Client: The target is KWG Leptospira, from an unclassified Chryseobacterium.

Target sequence: MPSFGMVEKEKEIIPIKYDGIGRFFGEGLVPAKVNEKWGFIDKKGKEVLPFKYDFAYKFSSGLACVEIDKKRGFIDKTGKVVIPIIYDETGAIFDNDEMEVEKDGRKFYIDKTGKEIE

Starting nanobody: QVQLVESGGGLVQAGGSLRLSCAASGSGFTIIARGWYRQAPGKQRELVAVINGAGSTKYADSVEGRSTISSDNAKNTVYLQLSSLKPEDTAVYYCNALVADLDLGDEVAMYWGQGTQVTVSS

Computed backbone of the complex, before any changes:
């Protein structure tokens, strides 16, 4: 029964070898999950950053939000921690180079270097 | 849009071999990974083999040692060679592709073929 394949419309991304995968690439990378840990792959599926984070957002403006042990921080595309992984809550994408975070019950804003702006 | 077309299925005797092909057509995408899944009647769809755009492969235990997945990136085609076929390999085999859609902001999308029947007689 030769016929053209049907495009799956209703969707849930079901990764071929990943337990999860982000919806969009950011700056050439997308978060992907293997064995309950998130890392980052490129558009050819090559592992660029290792699968070691409990949670990861896509890269935006050179930074990606990652989570380890229920704390959040930000890494650059080499995996270097730019904003320490110490916050109880963060956003994922900076707005006007600012982001509201929460640490120890206190909410405040930080810039892209992690300095408090208040 | 990506379209996937499988070929190479059919009836084969136990102990025989079979080569499945899956051609991807369309434009505006980059292949992250491609693979083969199969579904026997009354069973869940299961992974058979996967290959990513960098050539890394993974095989299900049930076919390891008697299957080979390969790709011809110039033709956007992935192949599955199965040997030492058993009646238990009887299933519909589905081609799958995970892509980055370059026209939609590099959105990750997954596509399936319609499937090709493989029947292994004893």
């Amino acid at each position: 029964m030769p016929s053209f394949g049907m495009v799956e419309k209703e969707k849930e991304i079901i990764p071929i070898k990943y337990d999860g995968i982000g919806r969009f690439f950011g700056e050439g990378l997308v978060p992907a999950k293997v064995n309950e840990k998130w890392g980052f792959i490129d558009k050819k599926g090559k592992e660029v950053l290792p699968f070691k984070y409990d949670f990861a957002y896509k890269f935006s403006s050179g930074l990606a939000c990652v989570e380890i042990d229920k704390k959040r921080g930000f890494i650059d595309k080499t995996g270097k921690v730019v904003i320490p992984i110490i916050y109880d809550e963060t956003g994922a994408i900076f707005d006007n180079d600012e982001m509201e975070v929460e640490k120890d019950g206190r909410k405040f804003y930080i810039d892209k270097t992690g300095k408090e702006i208040e | 849009q990506v379209q996937l077309v499988e070929s190479g299925g059919g009836l084969v005797q136990a102990g025989g071999s079979l080569r499945l092909s899956c051609a991807a057509s369309g434009s505006g995408f980059t292949i992250i990974a491609r693979g083969w899944y199969r579904q026997a009647p009354g069973k869940q769809r299961e992974l058979v083999a996967v290959i990513n755009g960098a050539g890394s492969t993974k095989y299900a235990d049930s076919v390891e040692g008697r299957s080979t997945i390969s790709s011809d990136n110039a033709k956007n085609t992935v192949y599955l060679q199965l040997s030492s076929l058993k009646p238990e390999d009887t299933a519909v085999y589905y081609c799958n592709a995970l892509v980055a859609d370059l026209d939609l902001g590099d959105e990750v999308a997954m596509y399936w073929g319609q499937g090709t029947q493989v029947t292994v007689s004893s």

Consultant: Every structure and outcome here is a computed prediction, with no experiment to confirm it.

Client: Numbering sequentially along each chain, what does V50→F do in the nanobody's CDR2?

Consultant: Predicted binding is essentially unchanged. Valine rests against target I16 and K17, and phenylalanine meets the same pair in a shifted pose. The larger ring finds no new partner, and the starting design remains the baseline.

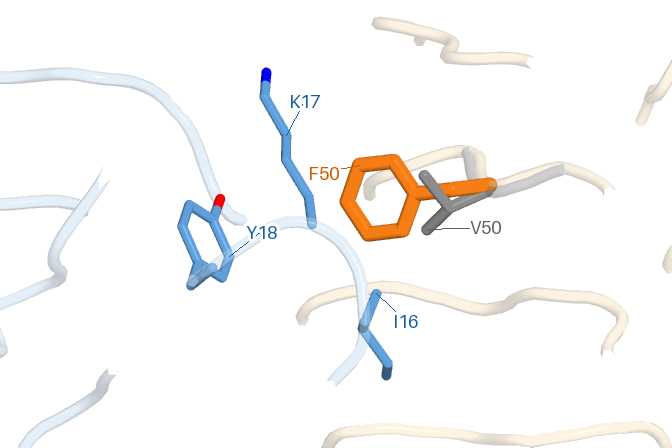
V50→F near target I16, K17 and Y18, with the old side chain gray, the new one orange and target residues blue. Here and below, any dashes link polar atoms that lie close in one sampled model; the text counts only contacts that most of the models share.

Client: What about E107→D in CDR3?

Consultant: The modelled interaction gets weaker. Aspartate keeps the salt bridge to target R23 and the contact with F24, but no longer lies against R23. The pose shifts, and new hydrogen bonds elsewhere do not compensate. Glutamate's extra reach seems to matter, so E107 stays.

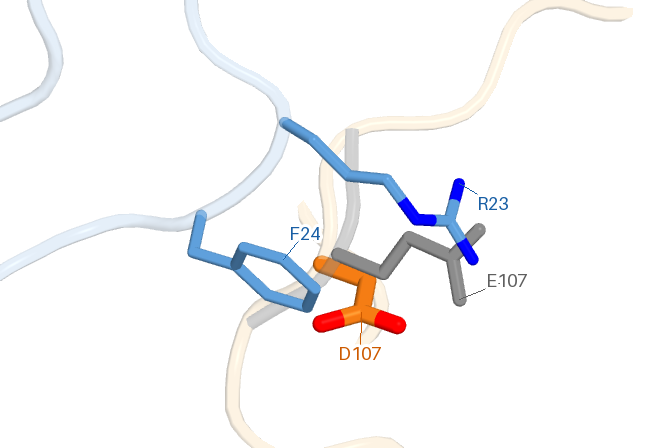
E107→D beside target R23 and F24.

Client: And R34→K in CDR1?

Consultant: This is predicted to be neutral. Arginine only grazes target I16, and lysine makes no lasting contact, so there is probably little to lose. The pose moves and binder Y37 stops packing against I16, at no evident cost. The baseline stands.

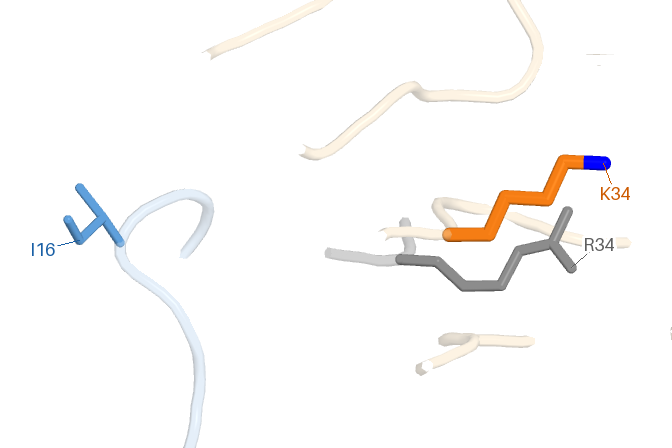
R34→K near target I16.

Client: How does G53→S/A100→R fare, across CDR2 and CDR3?

Consultant: The modelled interface deteriorates sharply, leaving no reliable pose. In the baseline, G53 forms a backbone hydrogen bond with target K44, while A100 sits against target F25 and K43. Arginine might crowd that spot and repel the lysine, but its effect cannot be separated from the serine's.

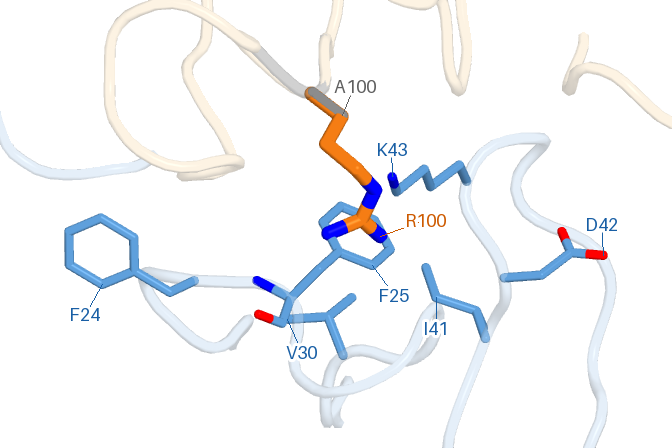
A100→R overlaid on the baseline pose, near target F24, F25 and K43.

Client: What happens with I32→Q/L102→Q, in CDR1 and CDR3?

Consultant: Predicted binding is greatly reduced, and the nanobody cannot be placed with confidence. I32 originally leans on target F25, whereas L102 just brushes target K43. A polar amide beside the aromatic ring is the likelier problem, though neither substitution appears alone.

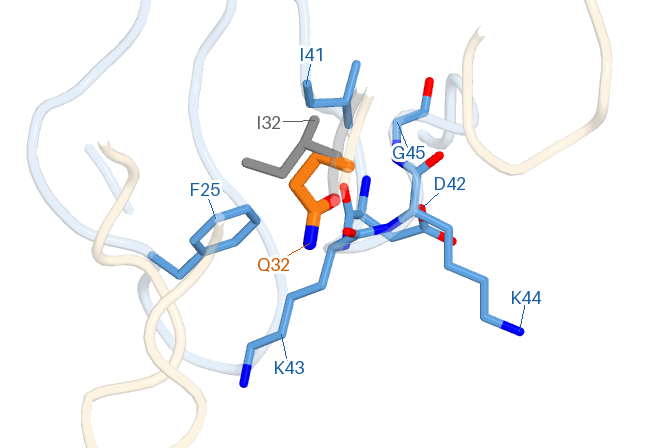
I32→Q overlaid on the baseline pose, near target F25, I41 and K43.

Client: And V108→E in CDR3?

Consultant: The predicted effect is strongly negative. Valine nestles among target I21, R23 and F25, and its backbone hydrogen-bonds to that of R23. With glutamate no convincing pose emerges, probably because burying a charge in this largely nonpolar spot is costly, even near an arginine.

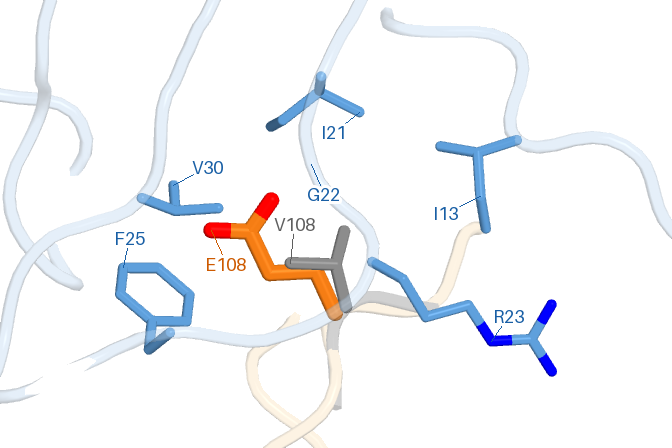
V108→E overlaid on the baseline pose, among target I21, R23 and F25.

Client: What does S56→D/L104→K do, in CDR2 and CDR3?

Consultant: The modelled interface improves, and this design becomes the baseline. S56 hardly reaches target K17, but aspartate forms a salt bridge with target K46. Position 104 only skims target F24 either way. Binder Y37 gains a hydrogen bond to the backbone of target P15, while A100 loses target K43. The new charge pair is a plausible cause, though the substitutions come together.

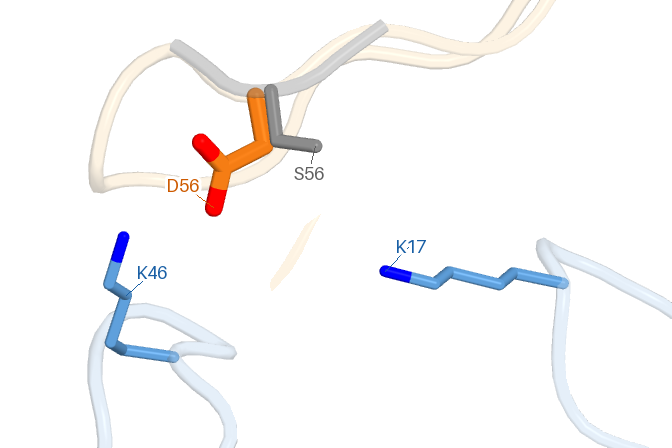
S56→D with target K17 and K46.

Client: What about A54→D in CDR2?

Consultant: Predicted binding is reduced. Both residues lie against target K46, but aspartate loses alanine's backbone hydrogen bond with target K44 and gains no salt bridge. Binder Y37 and N96 also lose their packing against target I16. Nearby lysines evidently do not guarantee that an acid helps.

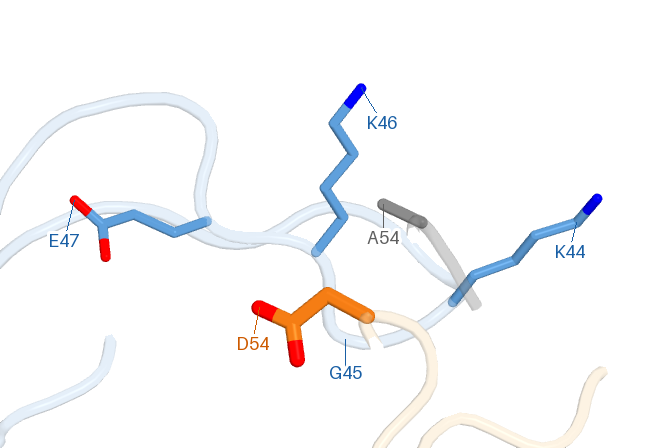
A54→D beside target K44, G45, K46 and E47.

Client: And L98→F/D106→E, both in CDR3?

Consultant: The pair is predicted to be deleterious. In a shifted pose, position 98 keeps target Y18 and trades I16 for I21. Glutamate at 106 retains the salt bridge to target K43 but loses the backbone hydrogen bond with F25. Preserving charge may not preserve loop geometry, although either substitution could be responsible.

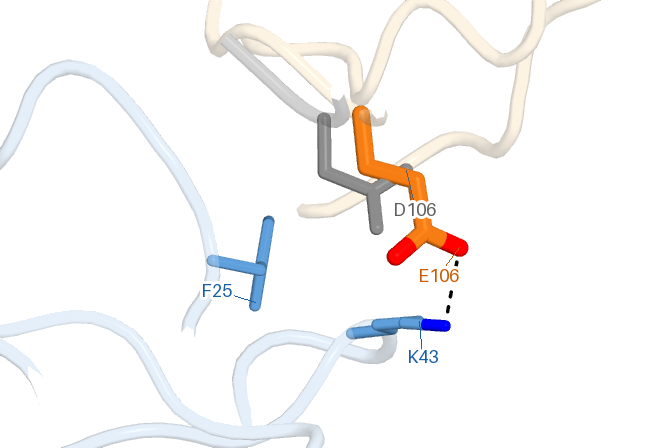
D106→E with target F25 and K43.

Client: How about E107→W/V108→S in the same loop?

Consultant: The modelled interaction gets much weaker, with no dependable pose. Tryptophan cannot replace glutamate's salt bridge to target R23, and serine offers less nonpolar surface than valine to target I21 and F25. Both losses may contribute.

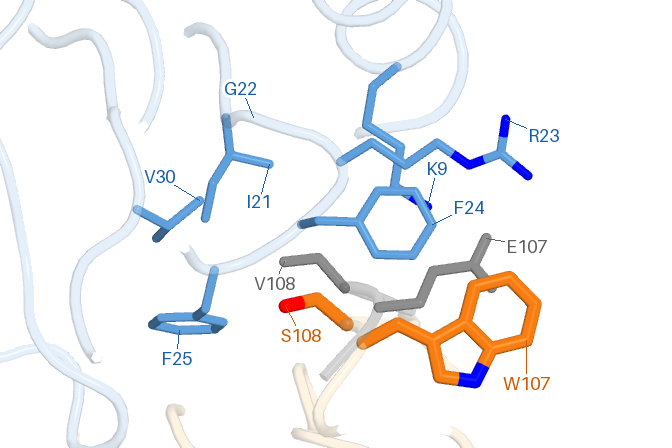
E107→W/V108→S overlaid on the baseline pose, near target I21, R23, F24 and F25.

Client: What comes of A100→V in CDR3?

Consultant: Predicted binding is improved, so valine joins the baseline. Alanine at this stage touches only target F25, while valine reaches both F25 and K43. The pose adjusts, and binder D106 gives up its packing against F25. A modestly larger nonpolar group seems to fill the space better, plausibly using the hydrocarbon stem of the lysine.

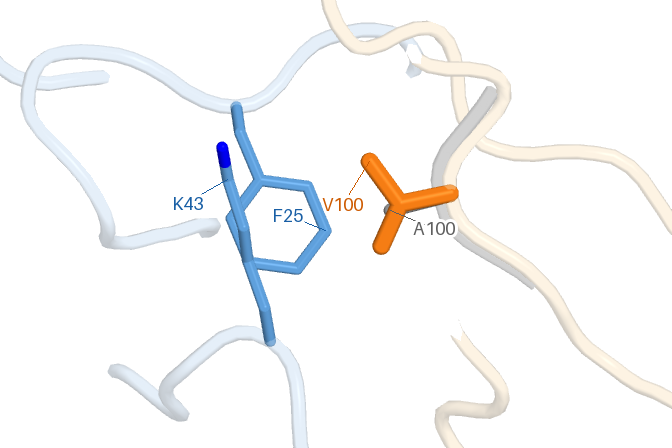
A100→V beside target F25 and K43.

Client: And L102→Y/V108→R, also in CDR3?

Consultant: This design is predicted to be highly deleterious, and its placement is uncertain. L102 has only a glancing contact with target K43, whereas V108 fits against target I21, R23 and F25. A long cation beside R23 is the likelier culprit, consistent with the earlier result for a charge at 108.

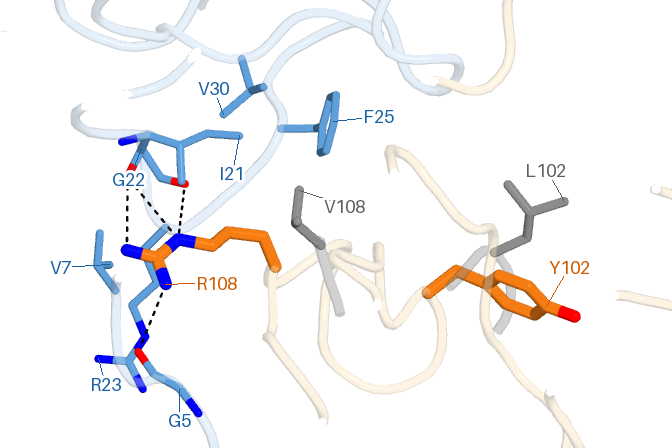
L102→Y/V108→R with target I21, R23 and F25.

Client: What about N52→D/D106→I, in CDR2 and CDR3?

Consultant: The modelled interface deteriorates severely, and no trustworthy pose remains. Baseline N52 hydrogen-bonds to the backbone of target G45, and D106 pairs with target K43. Aspartate lacks asparagine's side-chain donor and isoleucine cannot form a salt bridge, so two polar anchors may go at once.

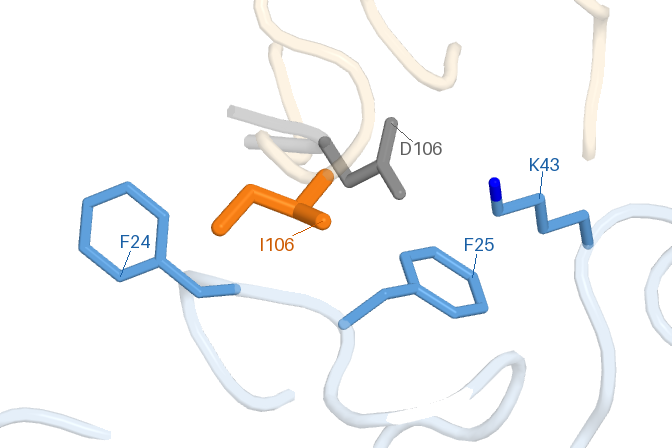
D106→I near target F24, F25 and K43.

Client: How does T30→Q/R34→M in CDR1 fare?

Consultant: The predicted effect is positive, and both substitutions enter the baseline. Threonine grazes target K43, and glutamine lightly touches K43 and K44. Neither residue at 34 holds a steady contact. The pose shifts, but these contacts do not explain the gain.

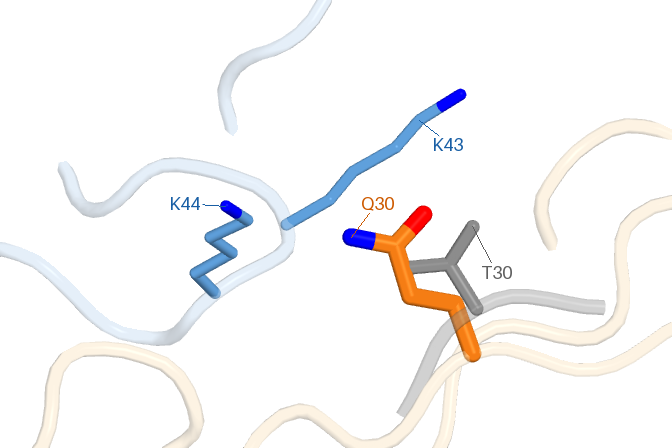
T30→Q near target K43 and K44.

Client: And L98→F/A109→N in CDR3?

Consultant: Predicted binding is sharply reduced. The nanobody adopts a different pose, with position 98 leaving target F4 and Y18 for P15 and I21. Asparagine hydrogen-bonds to target K43 where alanine had no stable partner, yet that does not rescue the design. Both designs containing F98 lose ground, which suggests leucine fits better without isolating its effect.

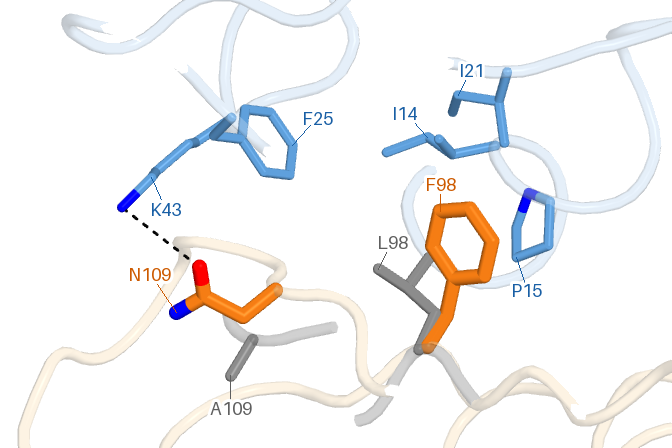
L98→F/A109→N with target P15, I21 and K43.

Client: What does G53→E/A54→E do in CDR2?

Consultant: The modelled interaction becomes far weaker, without a credible pose. Glycine and alanine both hydrogen-bond through their backbones to target K44. That close approach probably suits small residues, whatever attraction glutamates might have for the surrounding lysines.

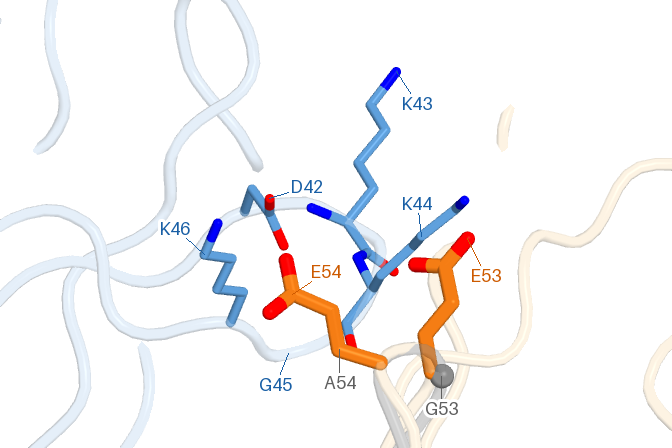
G53→E/A54→E overlaid on the baseline pose, near target K43, K44 and K46.

Client: And N52→G/G53→P in that loop?

Consultant: The effect on predicted binding is strongly negative. Glycine at 52 loses asparagine's hold on target G45. Proline touches target K44, but the backbone bonds from binder positions 53 and 54 to K44 disappear. Proline has no amide hydrogen and restricts the backbone, which may explain this. New contacts with target I14, P15 and I16 do not make up for it.

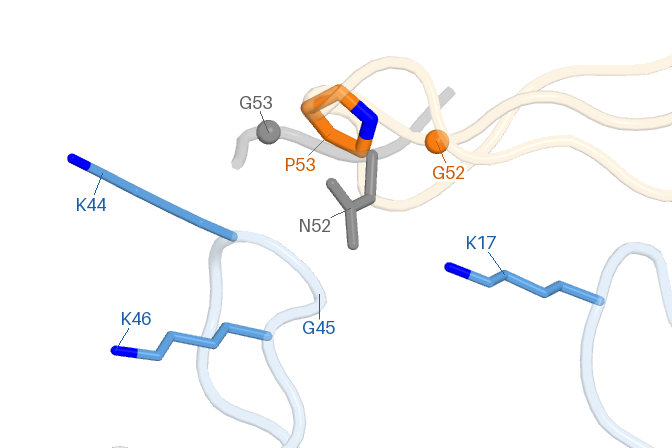
N52→G/G53→P beside target K44, G45 and K46.

Client: What about I32→E/G53→D, in CDR1 and CDR2?

Consultant: The modelled interface deteriorates greatly, and the pose is unresolved. One acid replaces the isoleucine lying against target F25, and the other replaces the glycine bonded to target K44. Lost hydrophobic packing and a strained turn are both reasonable explanations.

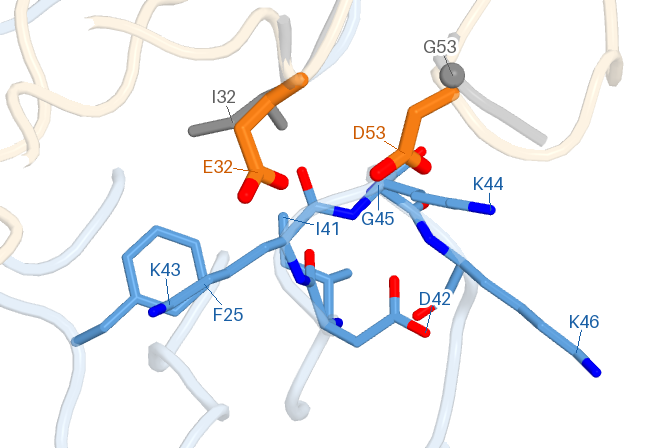
I32→E/G53→D overlaid on the baseline pose, near target F25, K43 and K44.

Client: And G53→L on its own?

Consultant: It is predicted to be deleterious, though less so than the paired substitutions involving 53. Leucine keeps the backbone bond to target K44 and adds packing there, while binder Q30, V50 and M110 gain contacts too. The contacts therefore do not explain the decline; glycine's backbone freedom may be what matters. G53 stays.

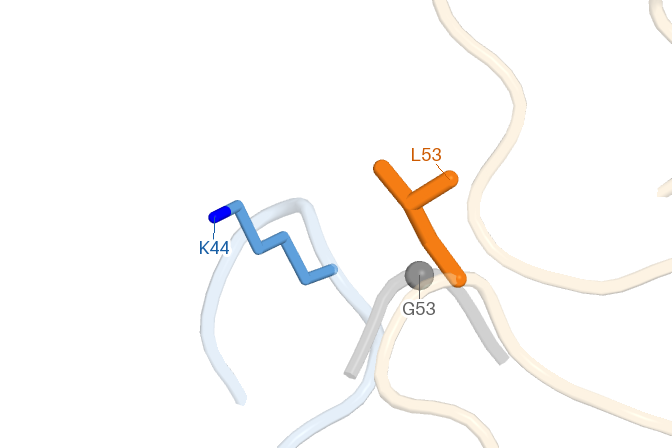
G53→L beside target K44.

Client: Which design is best overall?

Consultant: The one carrying T30→Q/R34→M/S56→D/A100→V/L104→K. Its predicted binding is greatly improved over the start, and its interface is modelled with confidence.

Final sequence: QVQLVESGGGLVQAGGSLRLSCAASGSGFQIIAMGWYRQAPGKQRELVAVINGAGDTKYADSVEGRSTISSDNAKNTVYLQLSSLKPEDTAVYYCNALVVDLDKGDEVAMYWGQGTQVTVSS

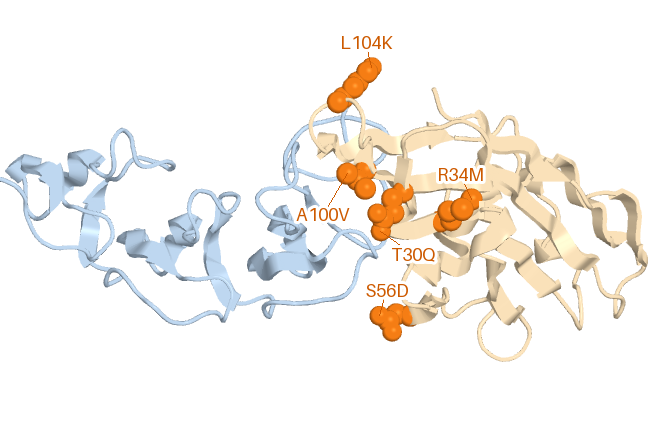
The final complex, with the target pale blue, the binder pale orange and side chains that differ from the start as orange spheres.

Client: What does this target want from a binder?

Consultant: The predictions favor nonpolar side chains around target F25, supplied by binder I32, V100 and V108. Binder L98 extends the packing to target F4 and Y18, and M110 to target F4 and G5. Two CDR3 acids provide salt bridges, D106 to target K43 and E107 to target R23, with the longer glutamate preferred at 107. Backbone hydrogen bonds from binder 106 and 108 secure that loop.

In CDR2, they favor asparagine at 52 and small residues at 53 and 54, which bond to the target backbone at G45 and K44. Aspartate at 56 belongs to a favorable pair, although its salt bridge is not among the final design's main contacts.

They argue against charge at 108 and against acids or bulk at 53 and 54. Less certainly, since the evidence comes from pairs, they disfavor polar residues at 32, phenylalanine at 98 and arginine at 100. On this lysine-rich surface, an added acid looks useful only where it leaves the hydrophobic packing and backbone bonds intact.